The starting design was an 89-residue minibinder directed at a cupin domain-containing protein from Eubacteriales. It had no well-defined position on this target, so none of its residues could be assigned a partner there. All structures and effects on binding described here were obtained by computation, and none was measured.

Target sequence: MNCEKCAEQRDYGMNPYVVNAEQCTIQNRNYRRAVWTGCYLQMTVMSISACEETGPEFHKDMDQYIRVEQGNAIVKVGRRRKCMDLQESMCRGDAVFVPSGNWHNIINIGKIPLKLSVIYAPPHYRKGTVNQTKTDDLHR

Starting design: GPPKTIRISADIELPEGFVVEDEDDAIDAVALVVMKADVDIDFNLSEIEVEIVKKEGNVALIRARVENEDGDVLIVNVRAKSPKGAKDQ

Modelled complex:
């Protein structure tokens, strides 16, 4: 029974919290899980299956910091949904900053799960969010 | 509280490089309008449904709708004017 592993997936926000961010991110098996939600920033972790992607996303009132902890990605960022001018490869240790008002897409170009840590400022997802699949995530 | 409906109508002149030829372009125009709106309710524009209602010359009439998890609805009507000499894409 894996009930103990589910109990370990808490959102520790509003409390001081020390975590190995790389390990927390790599161990995550959900499409997205909120790790720490405060008043001014939020950390989530993501897992994107091989050859899958987030799809184009747009946020009007927040900035993002997205860091790759495992795998290989193409990141696309830009003002137009159909033609995002910034397109860069990313691997472990690389990060992208996505300002508000930009479309972005993260595409797993590797053969293993892409593991990402994401900081939102201000918070975007409800505290304690666990979205097992991309479909679960799409109405946020 | 009960779900809310928010309605936005706007006339916008599109920045250089923007056109309205298909639904992706229409989404971009709507996103520009929503960026400037004072809307406190969170909507995921990645899920937005758009329709180009009418095009006459360099002007497009766009209707958009999105619903959030709480049942709130955002309806946006945009009259978008493309720049003179806008590029085909």
């Amino acid at each position: 029974m894996n009930c103990e592993k589910c109990a370990e997936q808490r959102d520790y926000g509003m409390n001081p919290y020390v975590v190995n961010a790389e390990q927390c991110t790599i161990q995550n098996r959900n499409y997205r899980r909120a790790v720490w939600t405060g008043c001014y920033l939020q950390m989530t972790v993501m897992s994107i299956s091989a050859c899958e992607e987030t799809g184009p996303e747009f946020h009007k009132d927040m900035d993002q910091y997205i860091r790759v902890e495992q795998g290989n990605a193409i990141v696309k960022v830009g003002r137009r949904r159909k033609c995002m001018d910034l397109q860069e490869s990313m691997c472990r240790g690389d990060a992208v900053f996505v300002p508000s008002g930009n479309w972005h897409n993260i595409i797993n170009i590797g053969k293993i799960p892409l593991k990402l840590s994401v900081i939102y400022a201000p918070p975007h997802y409800r505290k304690g969010t666990v979205n097992q699949t991309k479909t679960d995530d799409l109405h946020r | 509280g009960p779900p809310k409906t928010i309605r936005i109508s706007a006339d916008i002149e599109l920045p250089e490089g923007f056109v309205v030829e298909d639904e992706d372009d229409a989404i971009d125009a709507v996103a520009l309008v929503v960026m400037k709106a004072d809307v406190d309710i969170d909507f995921n524009l990645s899920e937005i449904e758009v329709e180009i209602v009418k095009k006459e010359g360099n002007v497009a009439l766009i209707r958009a709708r999105v619903e959030n998890e709480d049942g709130d609805v955002l309806i946006v009507n945009v009259r978008a004017k493309s720049p003179k000499g806008a590029k085909d894409q």

Each trial altered the current lead, the best design up to that point, and was judged against it. Mutated residues always belong to the binder.

The first trial put arginine in place of Ala31, in the first helix, and isoleucine in place of Glu47, in a loop. The variant was predicted to lose affinity. It remained without a reliable placement, so contacts offered no explanation.

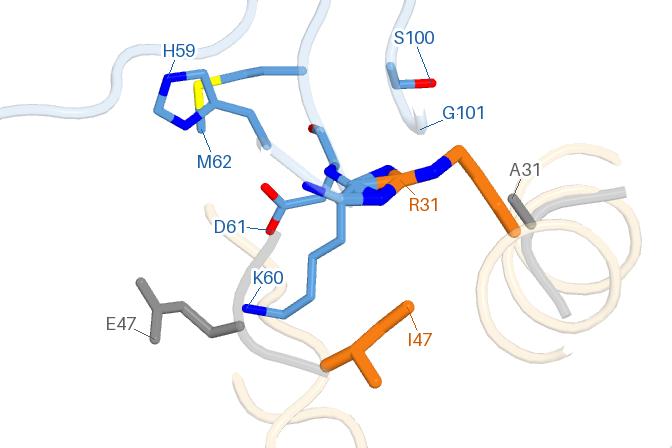
Arg31 and Ile47 with target Lys60, Asp61 and Met62, the old binder overlaid on the new pose; in close-ups, old side chains are gray, new ones orange and target residues blue. Each close-up shows one of several predicted models, with close polar atoms joined by dashes; only those that persist from model to model count as bonds in the text.

The second trial used valine in place of Ala37 and asparagine in place of Ser46, both loop residues without known partners. For this pair, predicted binding got worse. The branched valine and the longer polar asparagine left the binder's position unresolved.

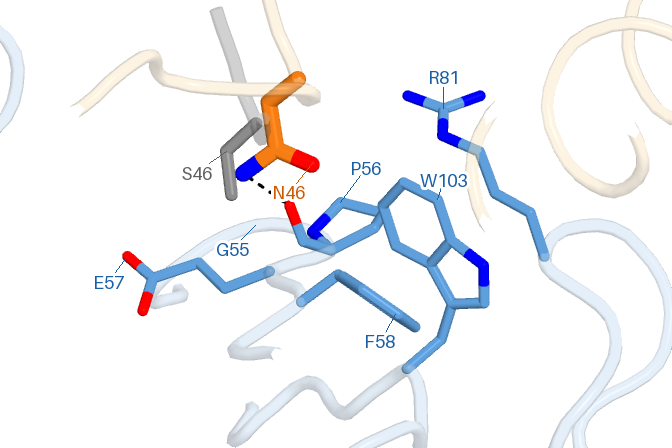
Asparagine in place of Ser46, with target Pro56, Glu57, Phe58 and Trp103.

The third trial combined glutamate in place of loop residue Asp22 with serine in place of helix residue Asp28, neither of which had a defined contact. Predicted binding trailed that of the current lead. One acid had been lengthened and another removed, and no interface emerged to distinguish their effects.

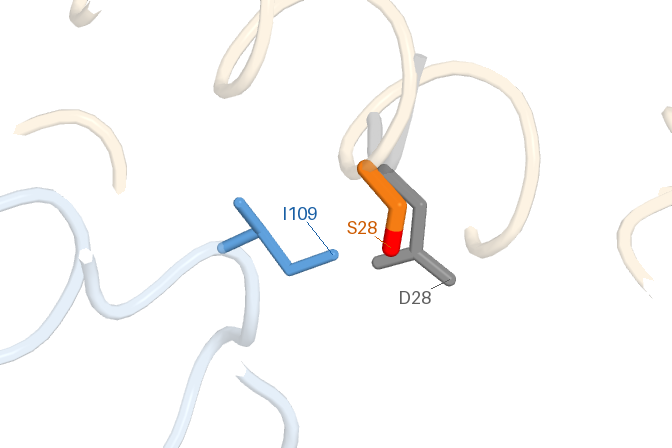
Serine in place of Asp28, with target Ile109 and the old binder overlaid on the new pose.

In the fourth trial, aspartate stood in place of Val34 in the helix, and tyrosine in place of Glu69 in a loop. The variant was expected to lose affinity, and its pose was still uncertain. Aspartate is poorly suited to the middle of a helix, although that need not have been the cause.

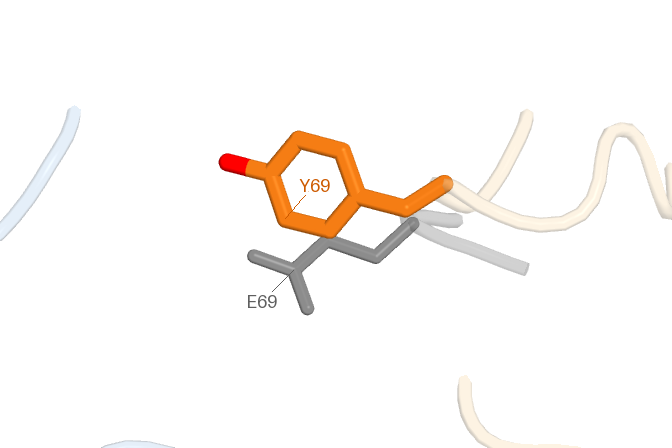
Tyrosine in place of Glu69, the old binder overlaid on the new pose, with no target residue near enough to draw.

The fifth trial introduced threonine in place of Phe43 and arginine in place of Glu47, two loop residues with no established partners. Predicted binding stayed about where it was. Despite a lost aromatic ring and a reversed charge, the binder was as unsettled as before.

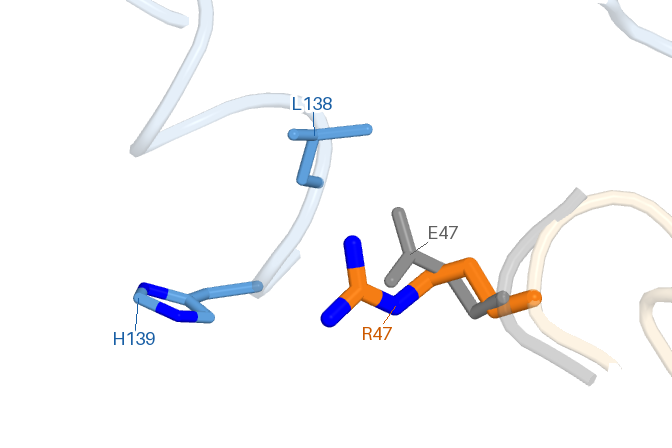
Arginine in place of Glu47, with target Leu138 and His139.

The sixth trial stayed in that loop, with proline in place of Asp42 and tryptophan in place of Asn44. Computed binding fell behind that of the current lead. Proline restricts the backbone and tryptophan adds bulk, but without a dependable pose neither could be blamed.

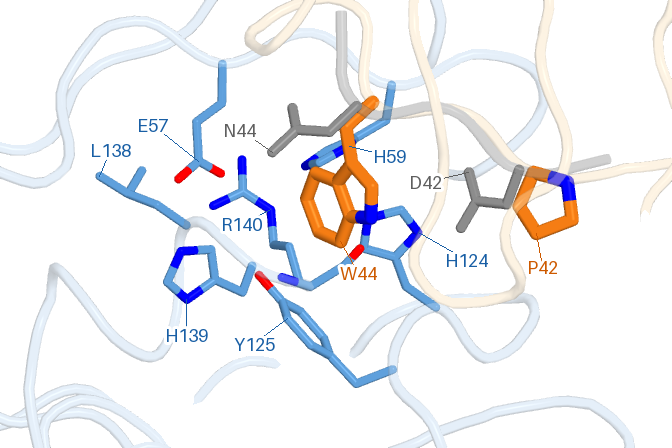
Pro42 and Trp44, with target Glu57, His59, His124 and Arg140.

The seventh trial paired glutamate in place of helix residue Ile27 with glutamine in place of Glu69, neither having an assignable contact. The variant lost predicted affinity. A charge had moved from loop to helix at the expense of a hydrophobic side chain, and the placement remained doubtful.

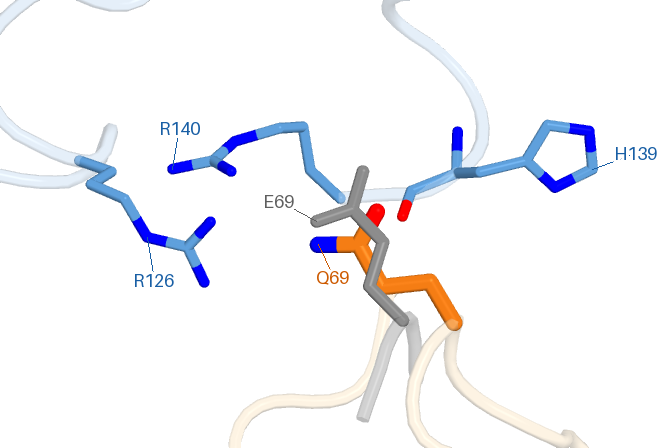
Glutamine in place of Glu69, with target Arg126, His139 and Arg140.

The eighth trial returned to glutamate in place of Asp22, now with isoleucine in place of Met35 in the helix. Modelled binding got worse. Both mutations preserved the chemical class while altering shape, and no trustworthy contacts showed which mattered.

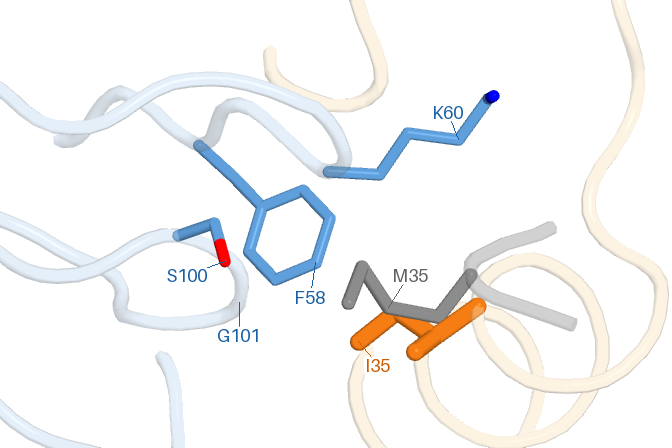
Isoleucine in place of Met35, with target Phe58, Lys60, Ser100 and Gly101.

The ninth trial tested tyrosine in place of Asp25 in the helix and glutamine in place of Asp42 in the loop, again residues without defined partners. Predicted binding fell short of the current lead's. The binder had lost two negative charges and still lacked a clear site.

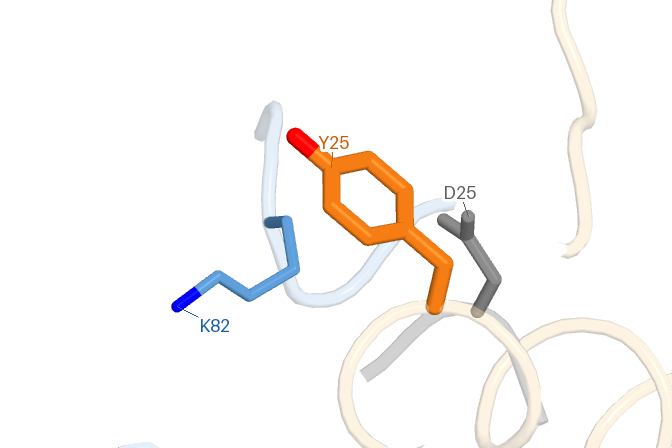
Tyrosine in place of Asp25, with target Lys82.

The tenth trial made a single mutation, arginine in place of Glu69. The variant was predicted to keep roughly the same affinity. With the binder still unanchored, the sign of this loop's charge apparently mattered little.

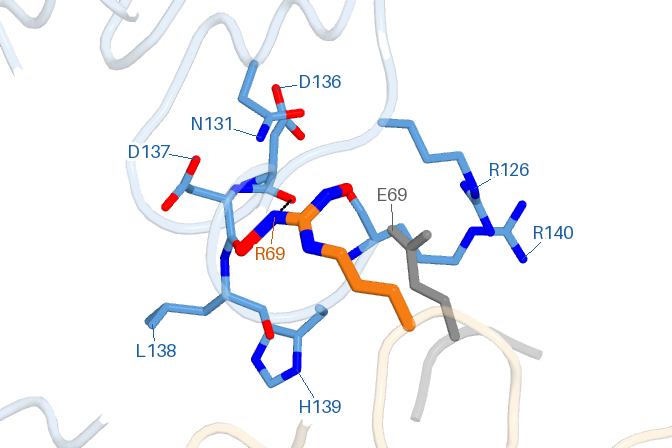
Arginine in place of Glu69, with target Asp136, Asp137 and Arg140.

The eleventh trial altered the helix, with asparagine in place of Leu32 and isoleucine in place of Val34, neither of known contact. Here computed binding worsened, and no firm pose appeared. Asparagine is more polar than leucine and favors helices less, but its effect was not isolated.

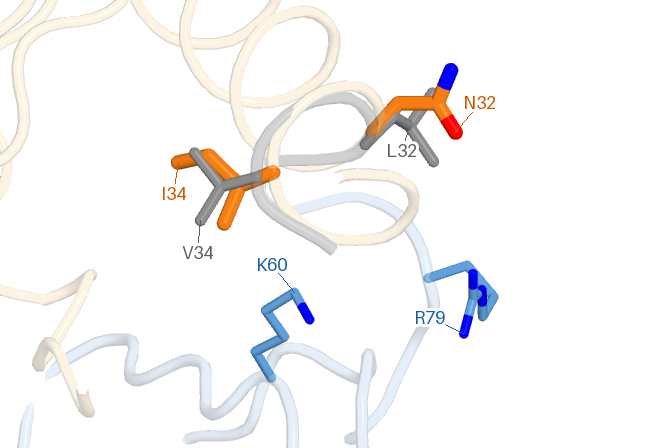
Asn32 and Ile34, with target Lys60 and Arg79.

The twelfth trial examined histidine in place of Glu69. Predicted binding resembled that of the current lead. Like arginine, histidine was tolerated in this loop without fixing the binder's position.

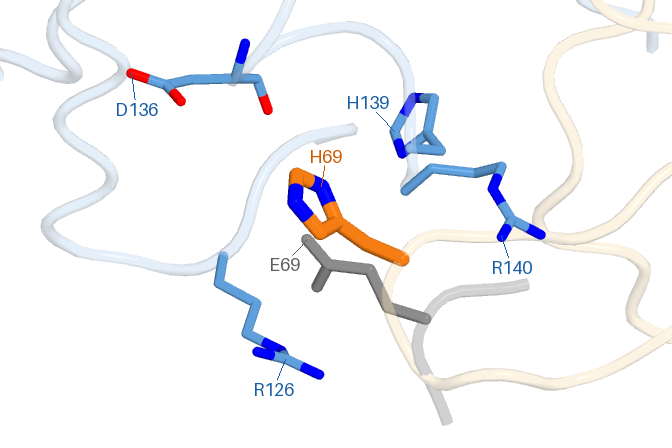
Histidine in place of Glu69, with target Arg126, Asp136, His139 and Arg140.

The thirteenth trial put glutamine in place of Met35, which had no assigned partner. The variant was predicted to lose affinity and had no credible pose. Since glutamine is similar in length but polar, the hydrophobic character of methionine may have been useful.

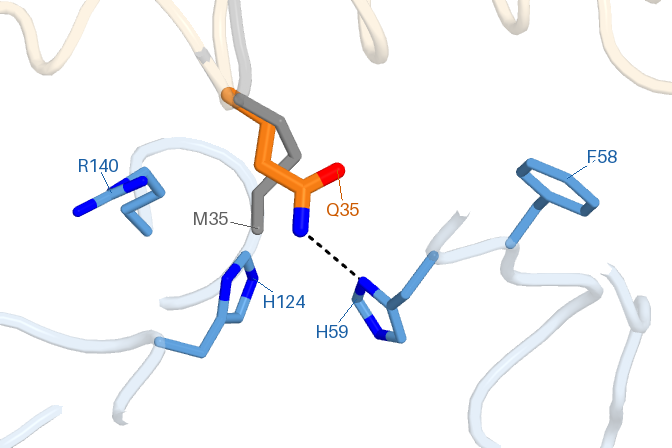
Glutamine in place of Met35, with target Phe58, His59 and His124 and the old binder overlaid on the new pose.

The fourteenth trial took serine in place of Asp28 on its own. Predicted binding got worse. Although the pose was again indeterminate, this result suggested that the aspartate supplied something that a short, neutral side chain could not.

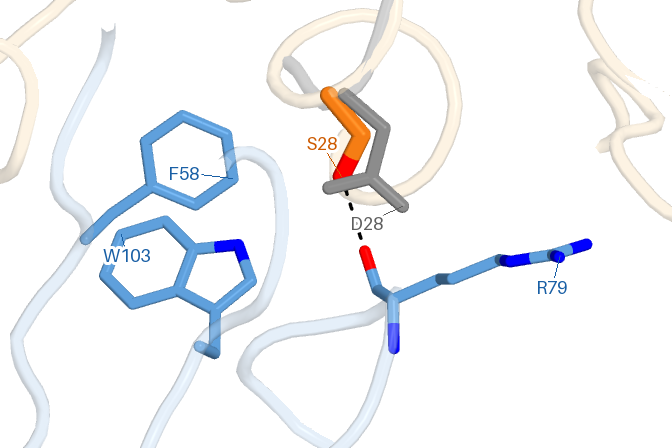
Serine in place of Asp28, with target Phe58, Arg79 and Trp103 and the old binder overlaid on the new pose.

The fifteenth trial combined glutamate in place of loop residue Phe18 with leucine in place of helix residue Ala31, neither of which had an identifiable partner. Predicted binding far surpassed that of the current lead, and the binder now took up a definite position. Glu18 formed a salt bridge with target Arg79, while Leu31 rested against target Phe58 and Trp103. Leucine reaches further than alanine and presumably covered these aromatic rings, which would also have been a poor setting for the arginine tried earlier. Glutamate, meanwhile, complemented a basic stretch of the target. The credit could not be divided between the two mutations, and both were carried forward.

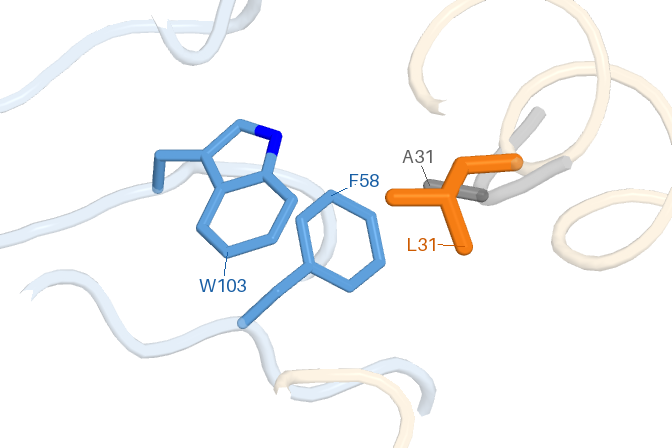
Leucine in place of Ala31, with target Phe58 and Trp103.

The sixteenth trial introduced tyrosine in place of Leu45, a loop residue lying against target Phe58 and Lys60. The variant gained predicted affinity and became the current lead. Tyr45 kept the same partners, and its broad ring probably fitted better against the phenylalanine and the lysine's hydrocarbon stem. Elsewhere, the backbone of binder Val34 gained a hydrogen bond to target Lys60, while binder Ser46 lost contact with target Glu57, suggesting a small readjustment of the interface.

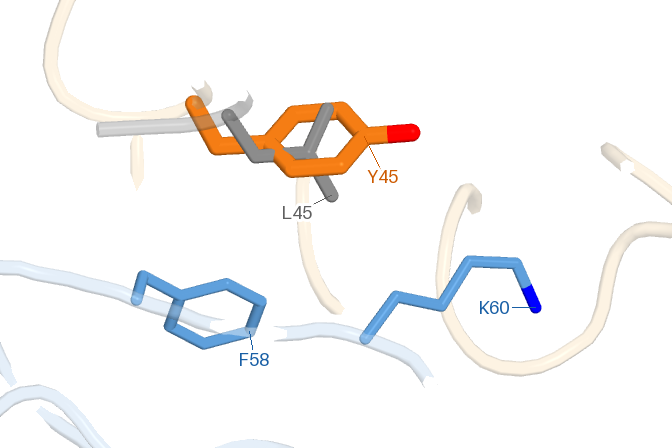
Tyrosine in place of Leu45, with target Phe58 and Lys60.

The seventeenth trial put glutamate in place of Asp25, which formed salt bridges from the helix to target Arg80 and Lys82. Modelled binding stayed about the same, and the mutation was not adopted. Glu25 made no lasting contact, and the bridge from binder Asp22 to target Lys82 also disappeared. These particular pairings were apparently dispensable, perhaps because exposed salt bridges contribute little individually and the overall charge was preserved.

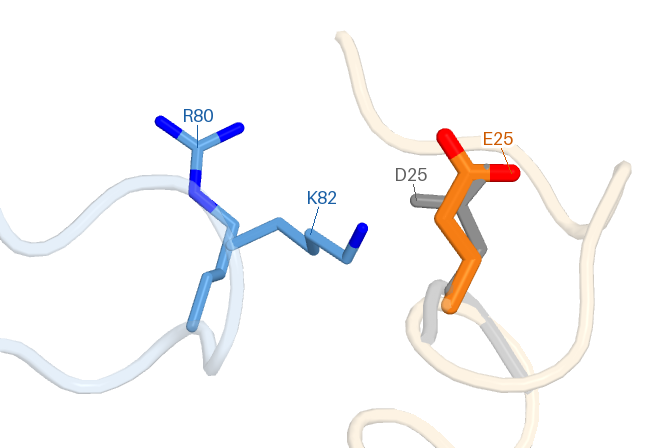
Glutamate in place of Asp25, with target Arg80 and Lys82.

The eighteenth trial combined glutamine in place of Asp28 with phenylalanine in place of Ser46. Asp28 lay against target Arg80, formed a salt bridge with it, and hydrogen-bonded to target Trp103 and the backbone of Arg81. Ser46 only grazed target Pro56 and Trp103. Predicted binding fell far behind that of the current lead, which was retained, and the variant no longer had a defined pose. The longer, neutral glutamine probably could not reproduce the aspartate's network, consistent with the earlier result for serine. However, the bulky phenylalanine might also have crowded the interface.

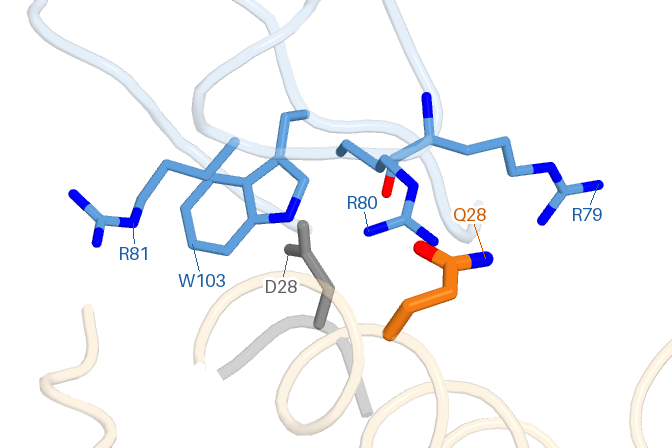
Glutamine in place of Asp28, with target Arg79, Arg80, Arg81 and Trp103.

The nineteenth trial used threonine in place of Ile12 and alanine in place of Glu47. Ile12, in the first strand, had no persistent contact with the target, and Glu47 merely brushed target Leu138 from its loop. The variant was predicted to gain affinity, and both mutations were kept. Neither new residue touched the target steadily, and binder Glu18 ceased to lie against target Arg80. The contacts therefore did not explain the gain, which could not be assigned to either mutation.

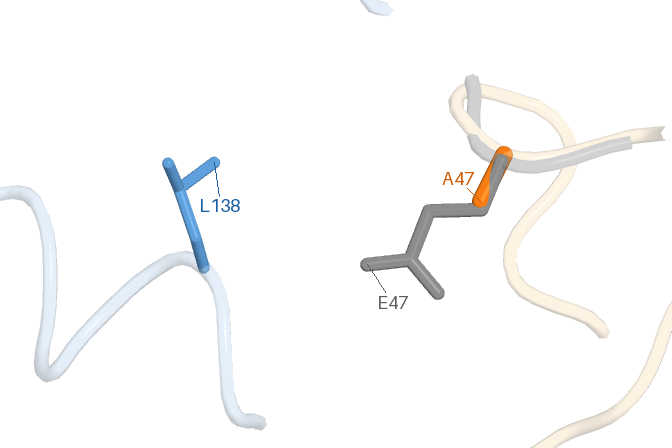
Alanine in place of Glu47, with target Leu138.

This variant was the best design overall, with a confidently modelled interface and predicted binding far better than at the start. It carried threonine in place of Ile12, glutamate in place of Phe18, leucine in place of Ala31, tyrosine in place of Leu45 and alanine in place of Glu47.

Final design: GPPKTIRISADTELPEGEVVEDEDDAIDAVLLVVMKADVDIDFNYSAIEVEIVKKEGNVALIRARVENEDGDVLIVNVRAKSPKGAKDQ

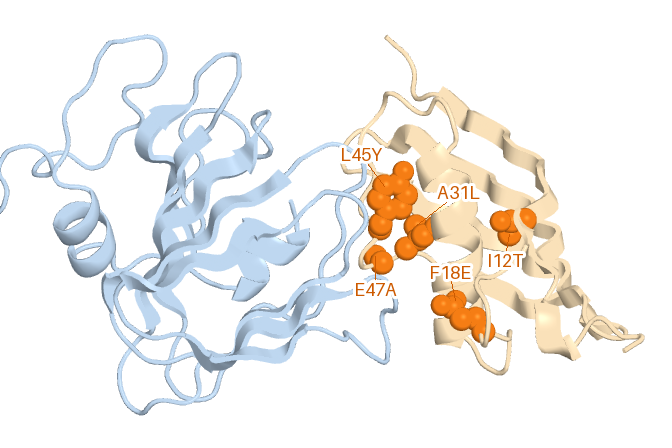
The whole final complex, with the target pale blue, the binder pale orange and side chains that differ from the start as orange spheres.

Taken together, the predictions favored a binder that covered the target's Phe58 and Trp103 with hydrophobic side chains. In the final model, binder Leu31 met both rings, Ile27 met Trp103, and Met35 and Tyr45 lay against Phe58 and Lys60. Target Lys60 also hydrogen-bonded to the binder's backbone at Val34 and Ala37. The preference for tyrosine over leucine at position 45 rested on a single mutation, whereas Leu31 was tested only together with Glu18.

Beside this patch, the target's basic loop from Arg79 to Lys82 favored acidic partners. Binder Glu18 paired with Arg79, Asp24 with Arg81 and Asp22 with Lys82, while Leu32 lay against Arg79. Binder Asp28 linked the two regions by hydrogen-bonding to the Arg81 backbone and to Trp103. Further out, binder Asp42 hydrogen-bonded to target His124, and Glu69 to the backbone of target Arg140, although neither bond was shown to be necessary.

The predictions argued most directly against giving up the aspartate at binder position 28 or making position 35 polar. More tentatively, since the evidence came from paired mutations, they disfavored charges at positions 27, 31 and 34 and a bulky residue at 46. What they favored was a helix presenting hydrophobic side chains to the aromatic patch, supported by an aromatic loop residue and flanked by carboxylates facing the basic loop.